Interviewer: The target is the bacterial molybdopterin synthase catalytic subunit.

Target sequence: MKISVQTEDFSLEQESAALRGSRTDIGAMVSFTGLVRDMPPGSLTSMTLEHFPGMAEKQLTNIAKEAERRWPLQDLTVIHRYGTLQPGEQIVLVLTASPHRQAAFEAAAFLMDWLKTDAPFWKKEATTDGESWVDAKAEDDAARDRWKS

Starting minibinder: SEEDKMISVVVEFMKENGERILNVSSEEEKRELRRDFEKLLKKKLSGEERKRFKRWARRLITNPEAQKGKIRRHLAMVLAILMPGQ

Predicted structure:
Amino acid sequence: MKISVQTEDFSLEQESAALRGSRTDIGAMVSFTGLVRDMPPGSLTSMTLEHFPGMAEKQLTNIAKEAERRWPLQDLTVIHRYGTLQPGEQIVLVLTASPHRQAAFEAAAFLMDWLKTDAPFWKKEATTDGESWVDAKAEDDAARDRWKS
Amino acid sequence: SEEDKMISVVVEFMKENGERILNVSSEEEKRELRRDFEKLLKKKLSGEERKRFKRWARRLITNPEAQKGKIRRHLAMVLAILMPGQ
């Protein structure tokens, strides 16, 4: 598995190629890319992502191991950025590989639901009206909670 | 808002001291962290703001499971280390 917490941008094409390598036993790959969304258009000046250094990578690794325990995954990659990002920039990449498409889809959804609600990354949005910290929404908590039962 | 300012102060300290907080193991290290945090509070907040900060922090520490949103839950864990017992 690859887990990275970084300021640098990433390439889905490069990461997908690296995960596949020369192996021929992968039946399905699923990717998710999270982006900075400008909403309403023109209002967001920037988004600053902060994290708990050390803990973010540790908790990401732990949840990725949990995903590997729950589903027959062949490999996975999670890259999460931090620092100040502009509207339209990439935030996070999740890649899952499995012999089976359902496992690849479910593991990717599991990882993303956890990233939205529990990962120690916090968003500060800057608008023309000022800065504020953005909390997880109730629907995000509900999406994550489905994996507990 | 005032809560956003308080969150920002804690996050600033976490950015600079995250490994120290994560790995703290001795009472001497805890006391050093707490002194450094108090210095940051004095630098960033007025006397009245610090009183409100300490009440706010106590509320988070006392009932972390009642907190809506992940940022407040994470801050409660950190503040439990950085604040004197109450």

Every structure and outcome discussed here comes from computational prediction rather than measurement.

What does the binder change S8L do?

Designer: It is predicted to weaken binding greatly. S8, in the binder's first helix, hydrogen-bonds to target W133, and with leucine there is no reliable model of the complex. The site probably needs a small, polar side chain.

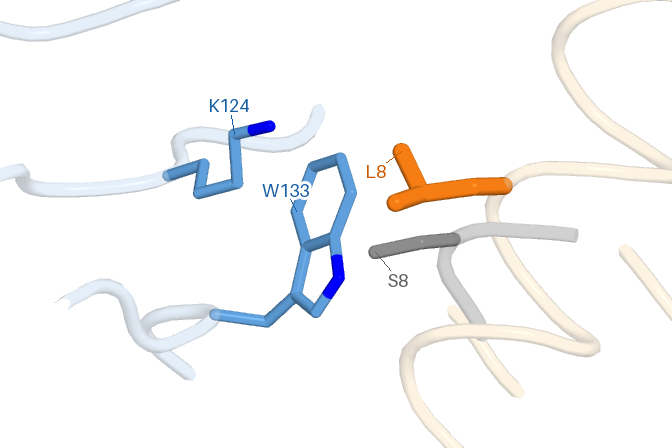
S8L beside target K124 and W133, with the old side chain gray, the new one orange and target residues blue. Only one of the repeated predictions is pictured each time, with dashes for its possible hydrogen bonds; the discussion ignores those that don't recur across predictions.

Interviewer: What about G18E, further along that helix?

Designer: It is inferior to the starting design by the score. Glycine only grazes target F52 and P53, and the variant's placement is uncertain. A long, charged side chain may suit those nonpolar rings poorly.

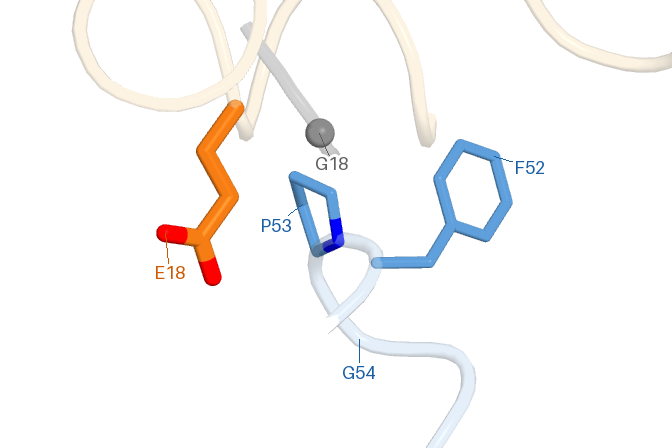
G18E with target F52, P53 and G54.

Interviewer: And K70R with I71Y, in the binder's fifth helix?

Designer: The pair is expected to hurt. K70 hydrogen-bonds to the target backbone at L115, A119 and F121, and arginine loses the A119 bond. Tyrosine keeps isoleucine's packing on target W122 and W133 and reaches V134 and D135, but binder H74 loses its hydrogen bond to W122. Either change could be responsible.

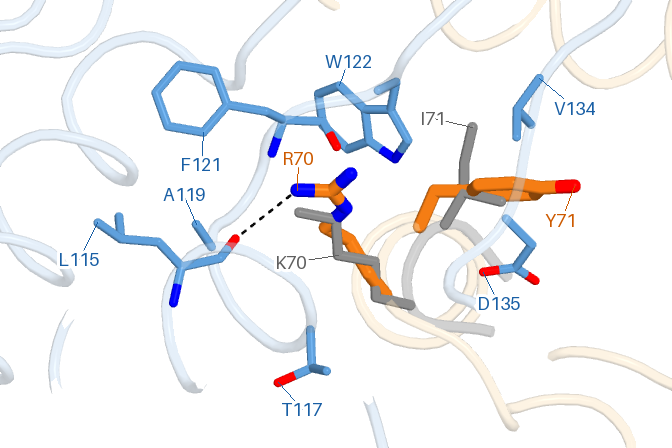
K70R and I71Y among target L115, T117, A119, F121, W122, V134 and D135.

Interviewer: How does D4K fare?

Designer: Far worse than the start by the score. D4, in the first helix, lies against target S132 and W133 and hydrogen-bonds to the W133 backbone. The lysine variant cannot be placed reliably, perhaps because lysine cannot accept a hydrogen bond as aspartate does.

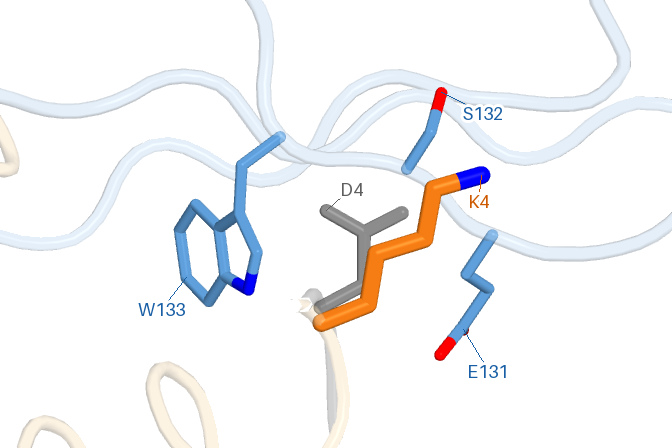
D4K next to target E131, S132 and W133.

Interviewer: What happens with I71L?

Designer: It is predicted to strengthen binding, and becomes the current lead. Leucine keeps the packing on target W122 and W133 and adds D135, while the binder backbone at 71 and 72 gains hydrogen bonds to D135. Moving the side-chain branch away from the backbone may let this segment settle closer.

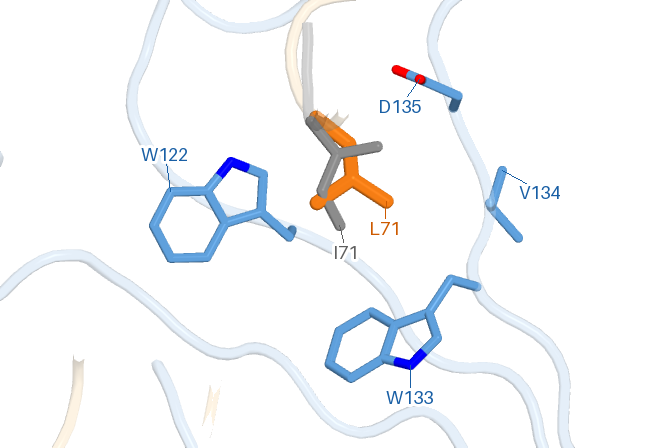
I71L with target W122, W133, V134 and D135.

Interviewer: How about G18S, L22I and G69Y together?

Designer: They are expected to help, and all are carried forward. S18 rests on target F52 and P53, which glycine scarcely reached, while I22 keeps leucine's contacts with F52, G54 and M55. In the binder loop before the fifth helix, Y69 now lies against target D135 and K137. Binder K70 gains a backbone hydrogen bond with target A136, though it stops packing on K116. Filling the space beside both glycines plausibly contributes, but the credit cannot be divided.

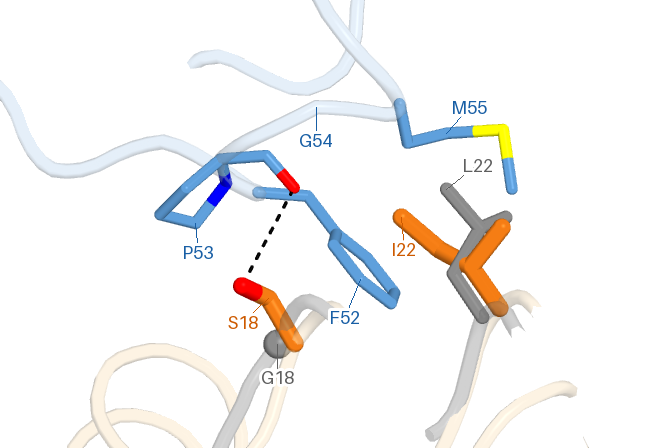
L22I and G18S beside target F52, P53, G54 and M55.

Interviewer: What comes of K15D, L71V and R72W?

Designer: Predicted binding weakens sharply, and no dependable bound structure emerges. In the current lead, binder K15 forms a salt bridge with target E50, as binder R72 does with target D135. The changes remove both positive charges, put an acid near E50 and shorten the side chain on target W122 and W133. Any of that could matter.

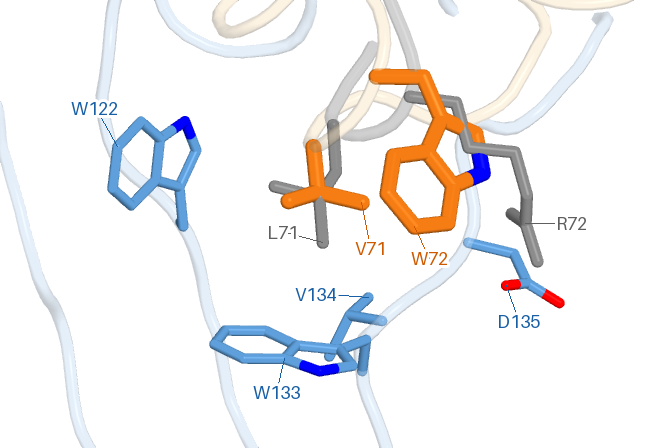
L71V and R72W with target W122, W133, V134 and D135.

Interviewer: And K15L, Y69K and R73K?

Designer: That variant is far inferior by the score. L15 touches target E50 and P53 but has no salt bridge. K69 keeps target D135 and loses K137. K73, in the fifth helix, retains arginine's salt bridge to target D118 but not its hydrogen bond to the T117 backbone. Binder backbone bonds to target D135 and A136 also drop away, suggesting a looser grip on that loop.

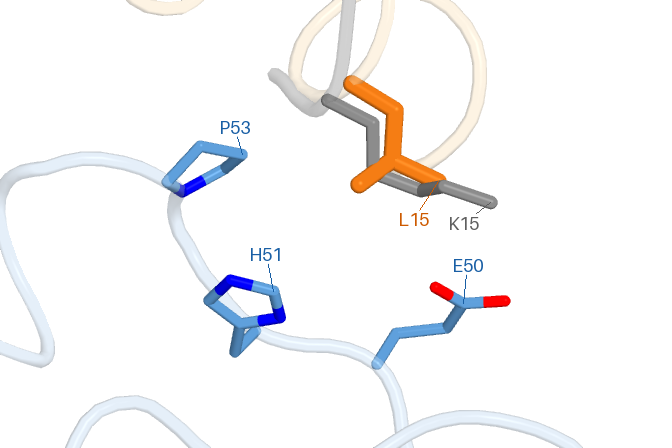
K15L near target E50, H51 and P53.

Interviewer: What about K15Q with V78I?

Designer: This pair is superior by the score and joins the current lead. Q15 trades the salt bridge for hydrogen bonds to target E50 and the H51 backbone, and also touches P53. An amide can both donate and accept hydrogen bonds, which may suit this spot. I78, in the fifth helix, stays against target F52 with slightly more bulk, and binder H74 gains packing on target D118. Neither change is tested alone.

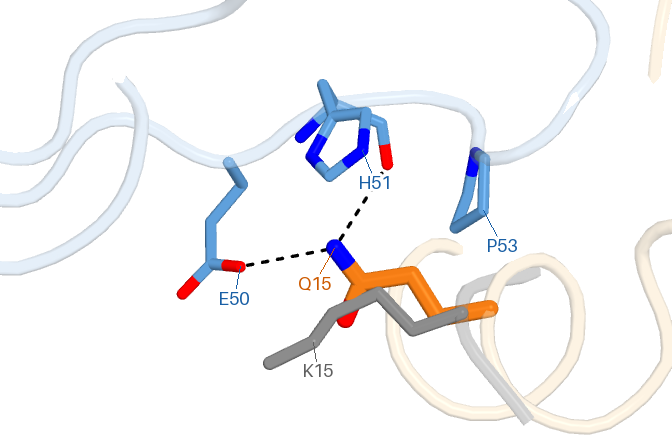
K15Q with target E50, H51 and P53.

Interviewer: How do Y69W and L71Q turn out?

Designer: They are expected to hurt considerably. W69 adds target A136 to tyrosine's contacts. Q71 gains hydrogen bonds to the target backbone at K123 and V134 but leaves W133, and binder K70 loses its bond to the target F121 backbone. The new polar contacts may not repay the lost nonpolar packing, though the tryptophan could also be at fault.

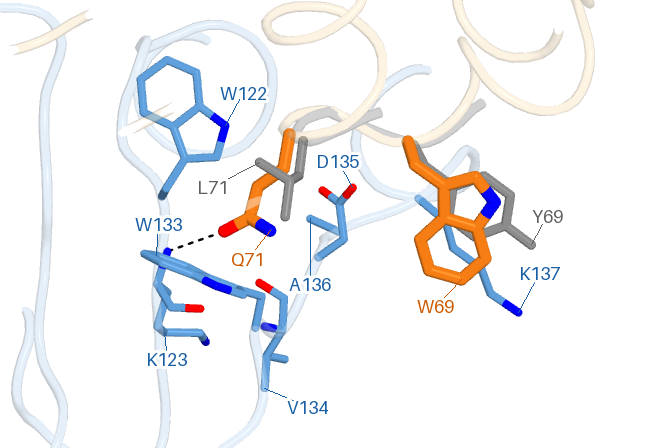
L71Q and Y69W among target W122, K123, W133, V134, D135, A136 and K137.

Interviewer: And V11Y, I22L and R72Y?

Designer: They are predicted to weaken binding severely, leaving the binder without a trustworthy placement. V11, in the first helix, fits against target E50 and W133, where tyrosine may be too big. R72Y removes the salt bridge to target D135. I22L merely restores the starting residue, so it seems the least likely cause.

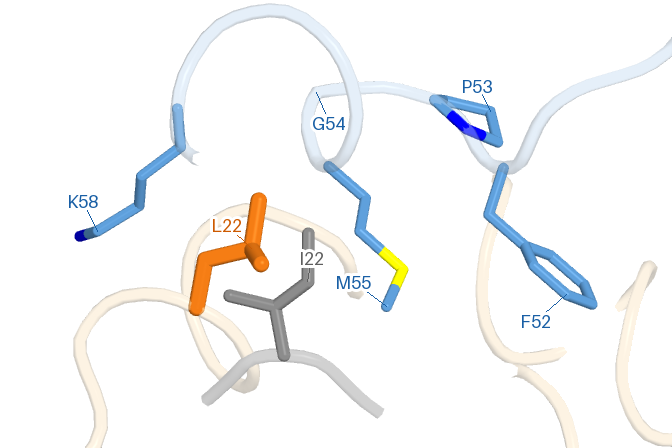
I22L with target F52, P53, G54, M55 and K58.

Interviewer: What do I22V, K70R and H74M do?

Designer: By the score, they fall far below the current lead. The shorter V22 keeps target F52 but loses G54 and M55. R70 rearranges lysine's bonds to the target backbone, gaining T117 and losing L115 and F121. H74, in the fifth helix, hydrogen-bonds to target W122 and the D118 backbone, whereas methionine only leans on W122. The losses are too scattered to blame on one change.

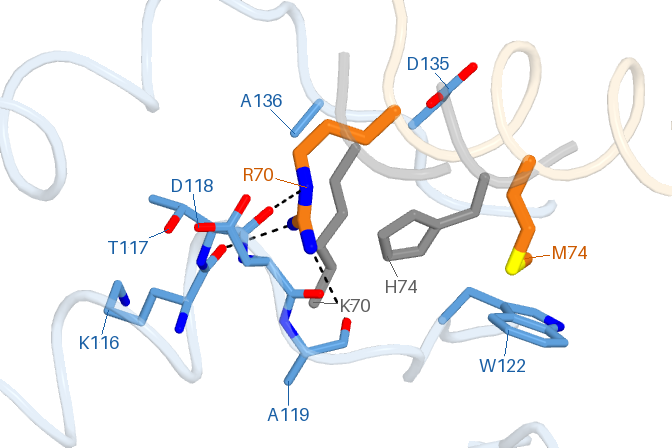
K70R and H74M among target K116, T117, D118, A119, W122, D135 and A136.

Interviewer: How about S18T, R72K and H74Y?

Designer: These are expected to hurt a great deal. T18 and K72 preserve their predecessors' contacts. Y74 still bonds to the target D118 backbone but loses the hydrogen bond to W122, possibly because it lacks histidine's ring nitrogens. Binder Q15 also loses target H51 and P53, and binder I22 loses G54, so the first helix may have shifted.

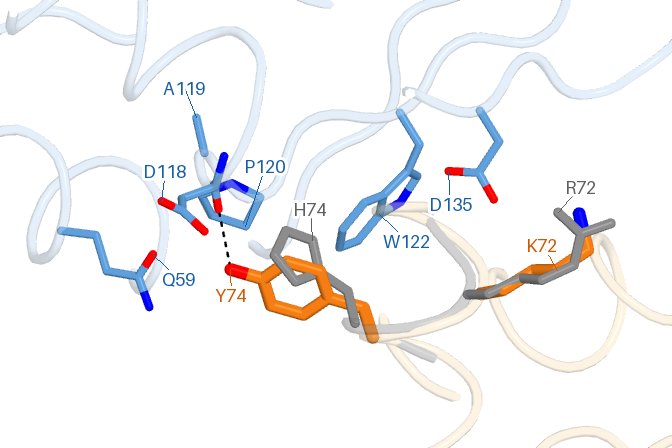
H74Y and R72K with target Q59, D118, A119, P120, W122 and D135.

Interviewer: And S18F with R73F?

Designer: A large loss in binding is predicted, with no convincing model of the complex. Phenylalanine may crowd target F52 and P53 where serine fits. At binder position 73, it cannot replace arginine's salt bridges to target D118 and D141 or its hydrogen bond to the T117 backbone.

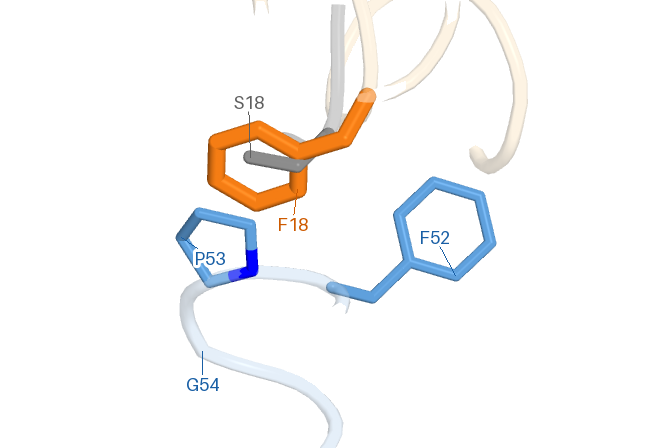
S18F beside target F52, P53 and G54.

Interviewer: What does L71K do alone?

Designer: It is greatly inferior by the score. Lysine forms a salt bridge with target D135 and still touches W122, but gives up leucine's packing on W133. Binder Y69 also comes away from target D135 and K137. I infer that nonpolar packing across both tryptophans is worth more here than a charge pair.

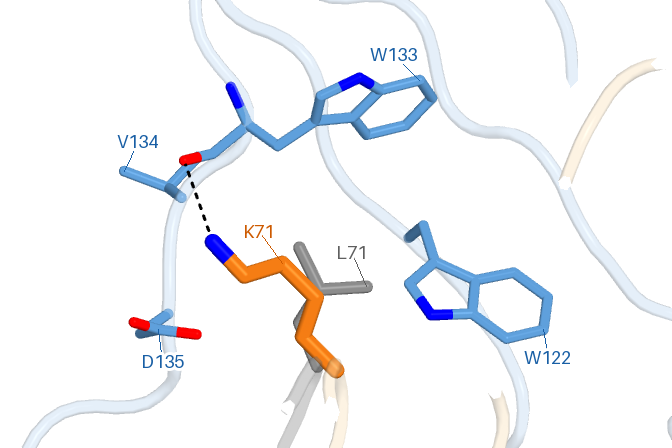
L71K with target W122, W133, V134 and D135.

Interviewer: What about Q15K and Y69E?

Designer: They are predicted to weaken binding. K15 recovers the salt bridge to target E50 but loses glutamine's contacts with H51 and P53. E69 loses target K137 and puts a negative charge beside D135. Repulsion there may explain why the backbone of binder K70 and L71 loses hydrogen bonds to that target loop.

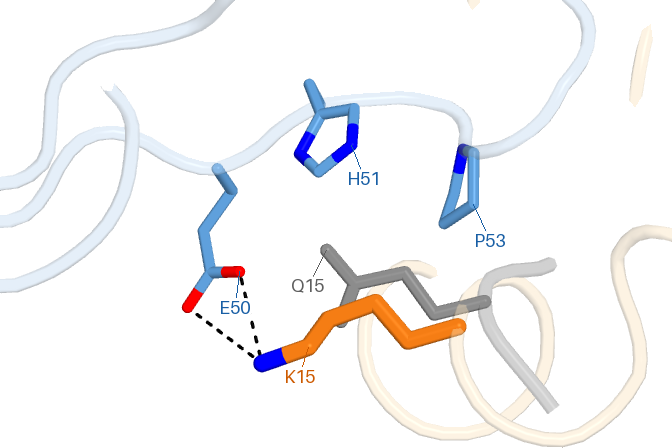
Q15K near target E50, H51 and P53.

Interviewer: How do L71W and R72F fare?

Designer: The pair is expected to hurt badly, and its bound arrangement is uncertain. Tryptophan may be too bulky for leucine's place against target W122 and W133, and phenylalanine forfeits the salt bridge to target D135.

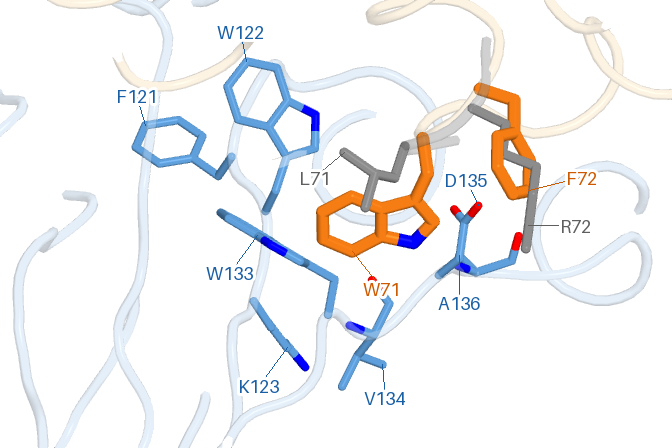
L71W and R72F, overlaid on the current lead's pose, with target F121, W122, K123, W133, V134, D135 and A136.

Interviewer: And V11A, I21E and L71R?

Designer: Predicted binding drops steeply, again without a reliable placement. Alanine offers target E50 and W133 less surface than valine. I21, in the first helix, rests on target F52, so I21E and L71R both put charges where nonpolar side chains meet aromatic rings. Their separate costs are unknown.

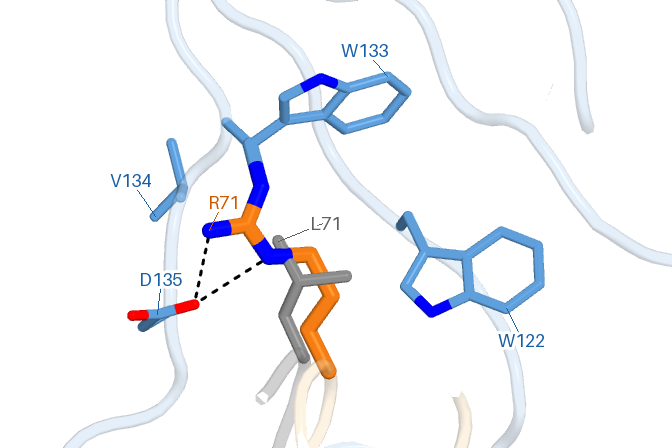
L71R with target W122, W133, V134 and D135.

Interviewer: What happens with D4N, Q15M and H74E?

Designer: The variant is far inferior by the score. N4 keeps the bond to the target W133 backbone and adds one to the E131 backbone. M15 touches target E50 but lacks glutamine's hydrogen bonds. E74 still bonds to target W122 but loses D118 and P120, and binder R73 loses its links to T117 and D118. An acid near D118 may unsettle that patch.

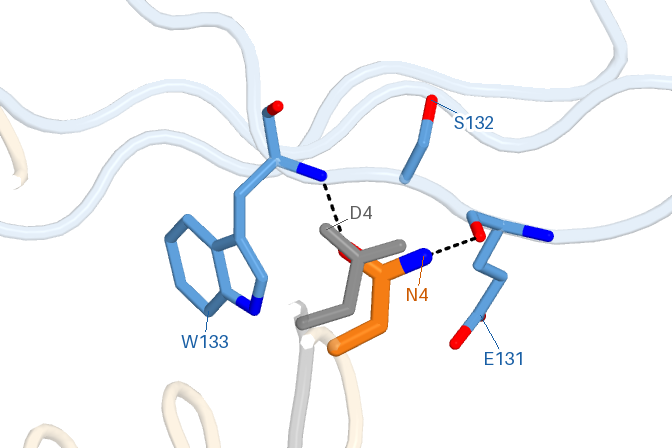
D4N next to target E131, S132 and W133.

Interviewer: Which design is best overall?

Designer: The one carrying K15Q, G18S, L22I, G69Y, I71L and V78I. It is far superior to the start by the score, and its interface is confidently predicted.

Its sequence is: SEEDKMISVVVEFMQENSERIINVSSEEEKRELRRDFEKLLKKKLSGEERKRFKRWARRLITNPEAQKYKLRRHLAMILAILMPGQ

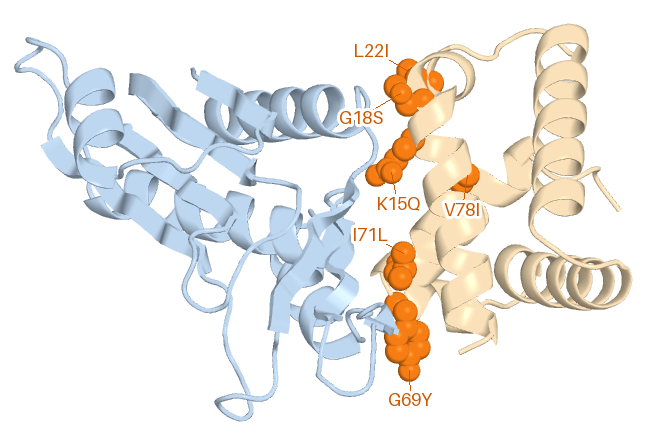
The whole final complex, with the target pale blue, the binder pale orange and side chains that differ from the start as orange spheres.

Interviewer: What does this target want from a binder?

Designer: The predictions favor moderately sized nonpolar side chains on its aromatic residues. Binder L71 spans target W122 and W133, supported by I7 and V11 on W133 and M14 on W122. Binder M14, I21, I22 and I78 gather around target F52.

Around that packing, they favor specific polar partners. Binder D4 and S8 hydrogen-bond to target W133, and Q15 to E50 and H51. Binder K70 bonds to the target backbone between L115 and F121, and H74 links target D118 and W122. Binder R72 and R73 meet the target's acidic D135, D118 and D141. A small serine at binder position 18 and a tyrosine at 69 complete the best design.

The clearest things to avoid, because they are tested alone, are leucine at binder position 8, glutamate at 18, and lysine at 4 or 71. More tentatively, since these come in combinations, the predictions disfavor aromatic rings at 72 or 73, an acid at 69, and replacing K70 or H74. An added salt bridge or hydrogen bond does not appear to make up for leaving target W133 at binder position 71.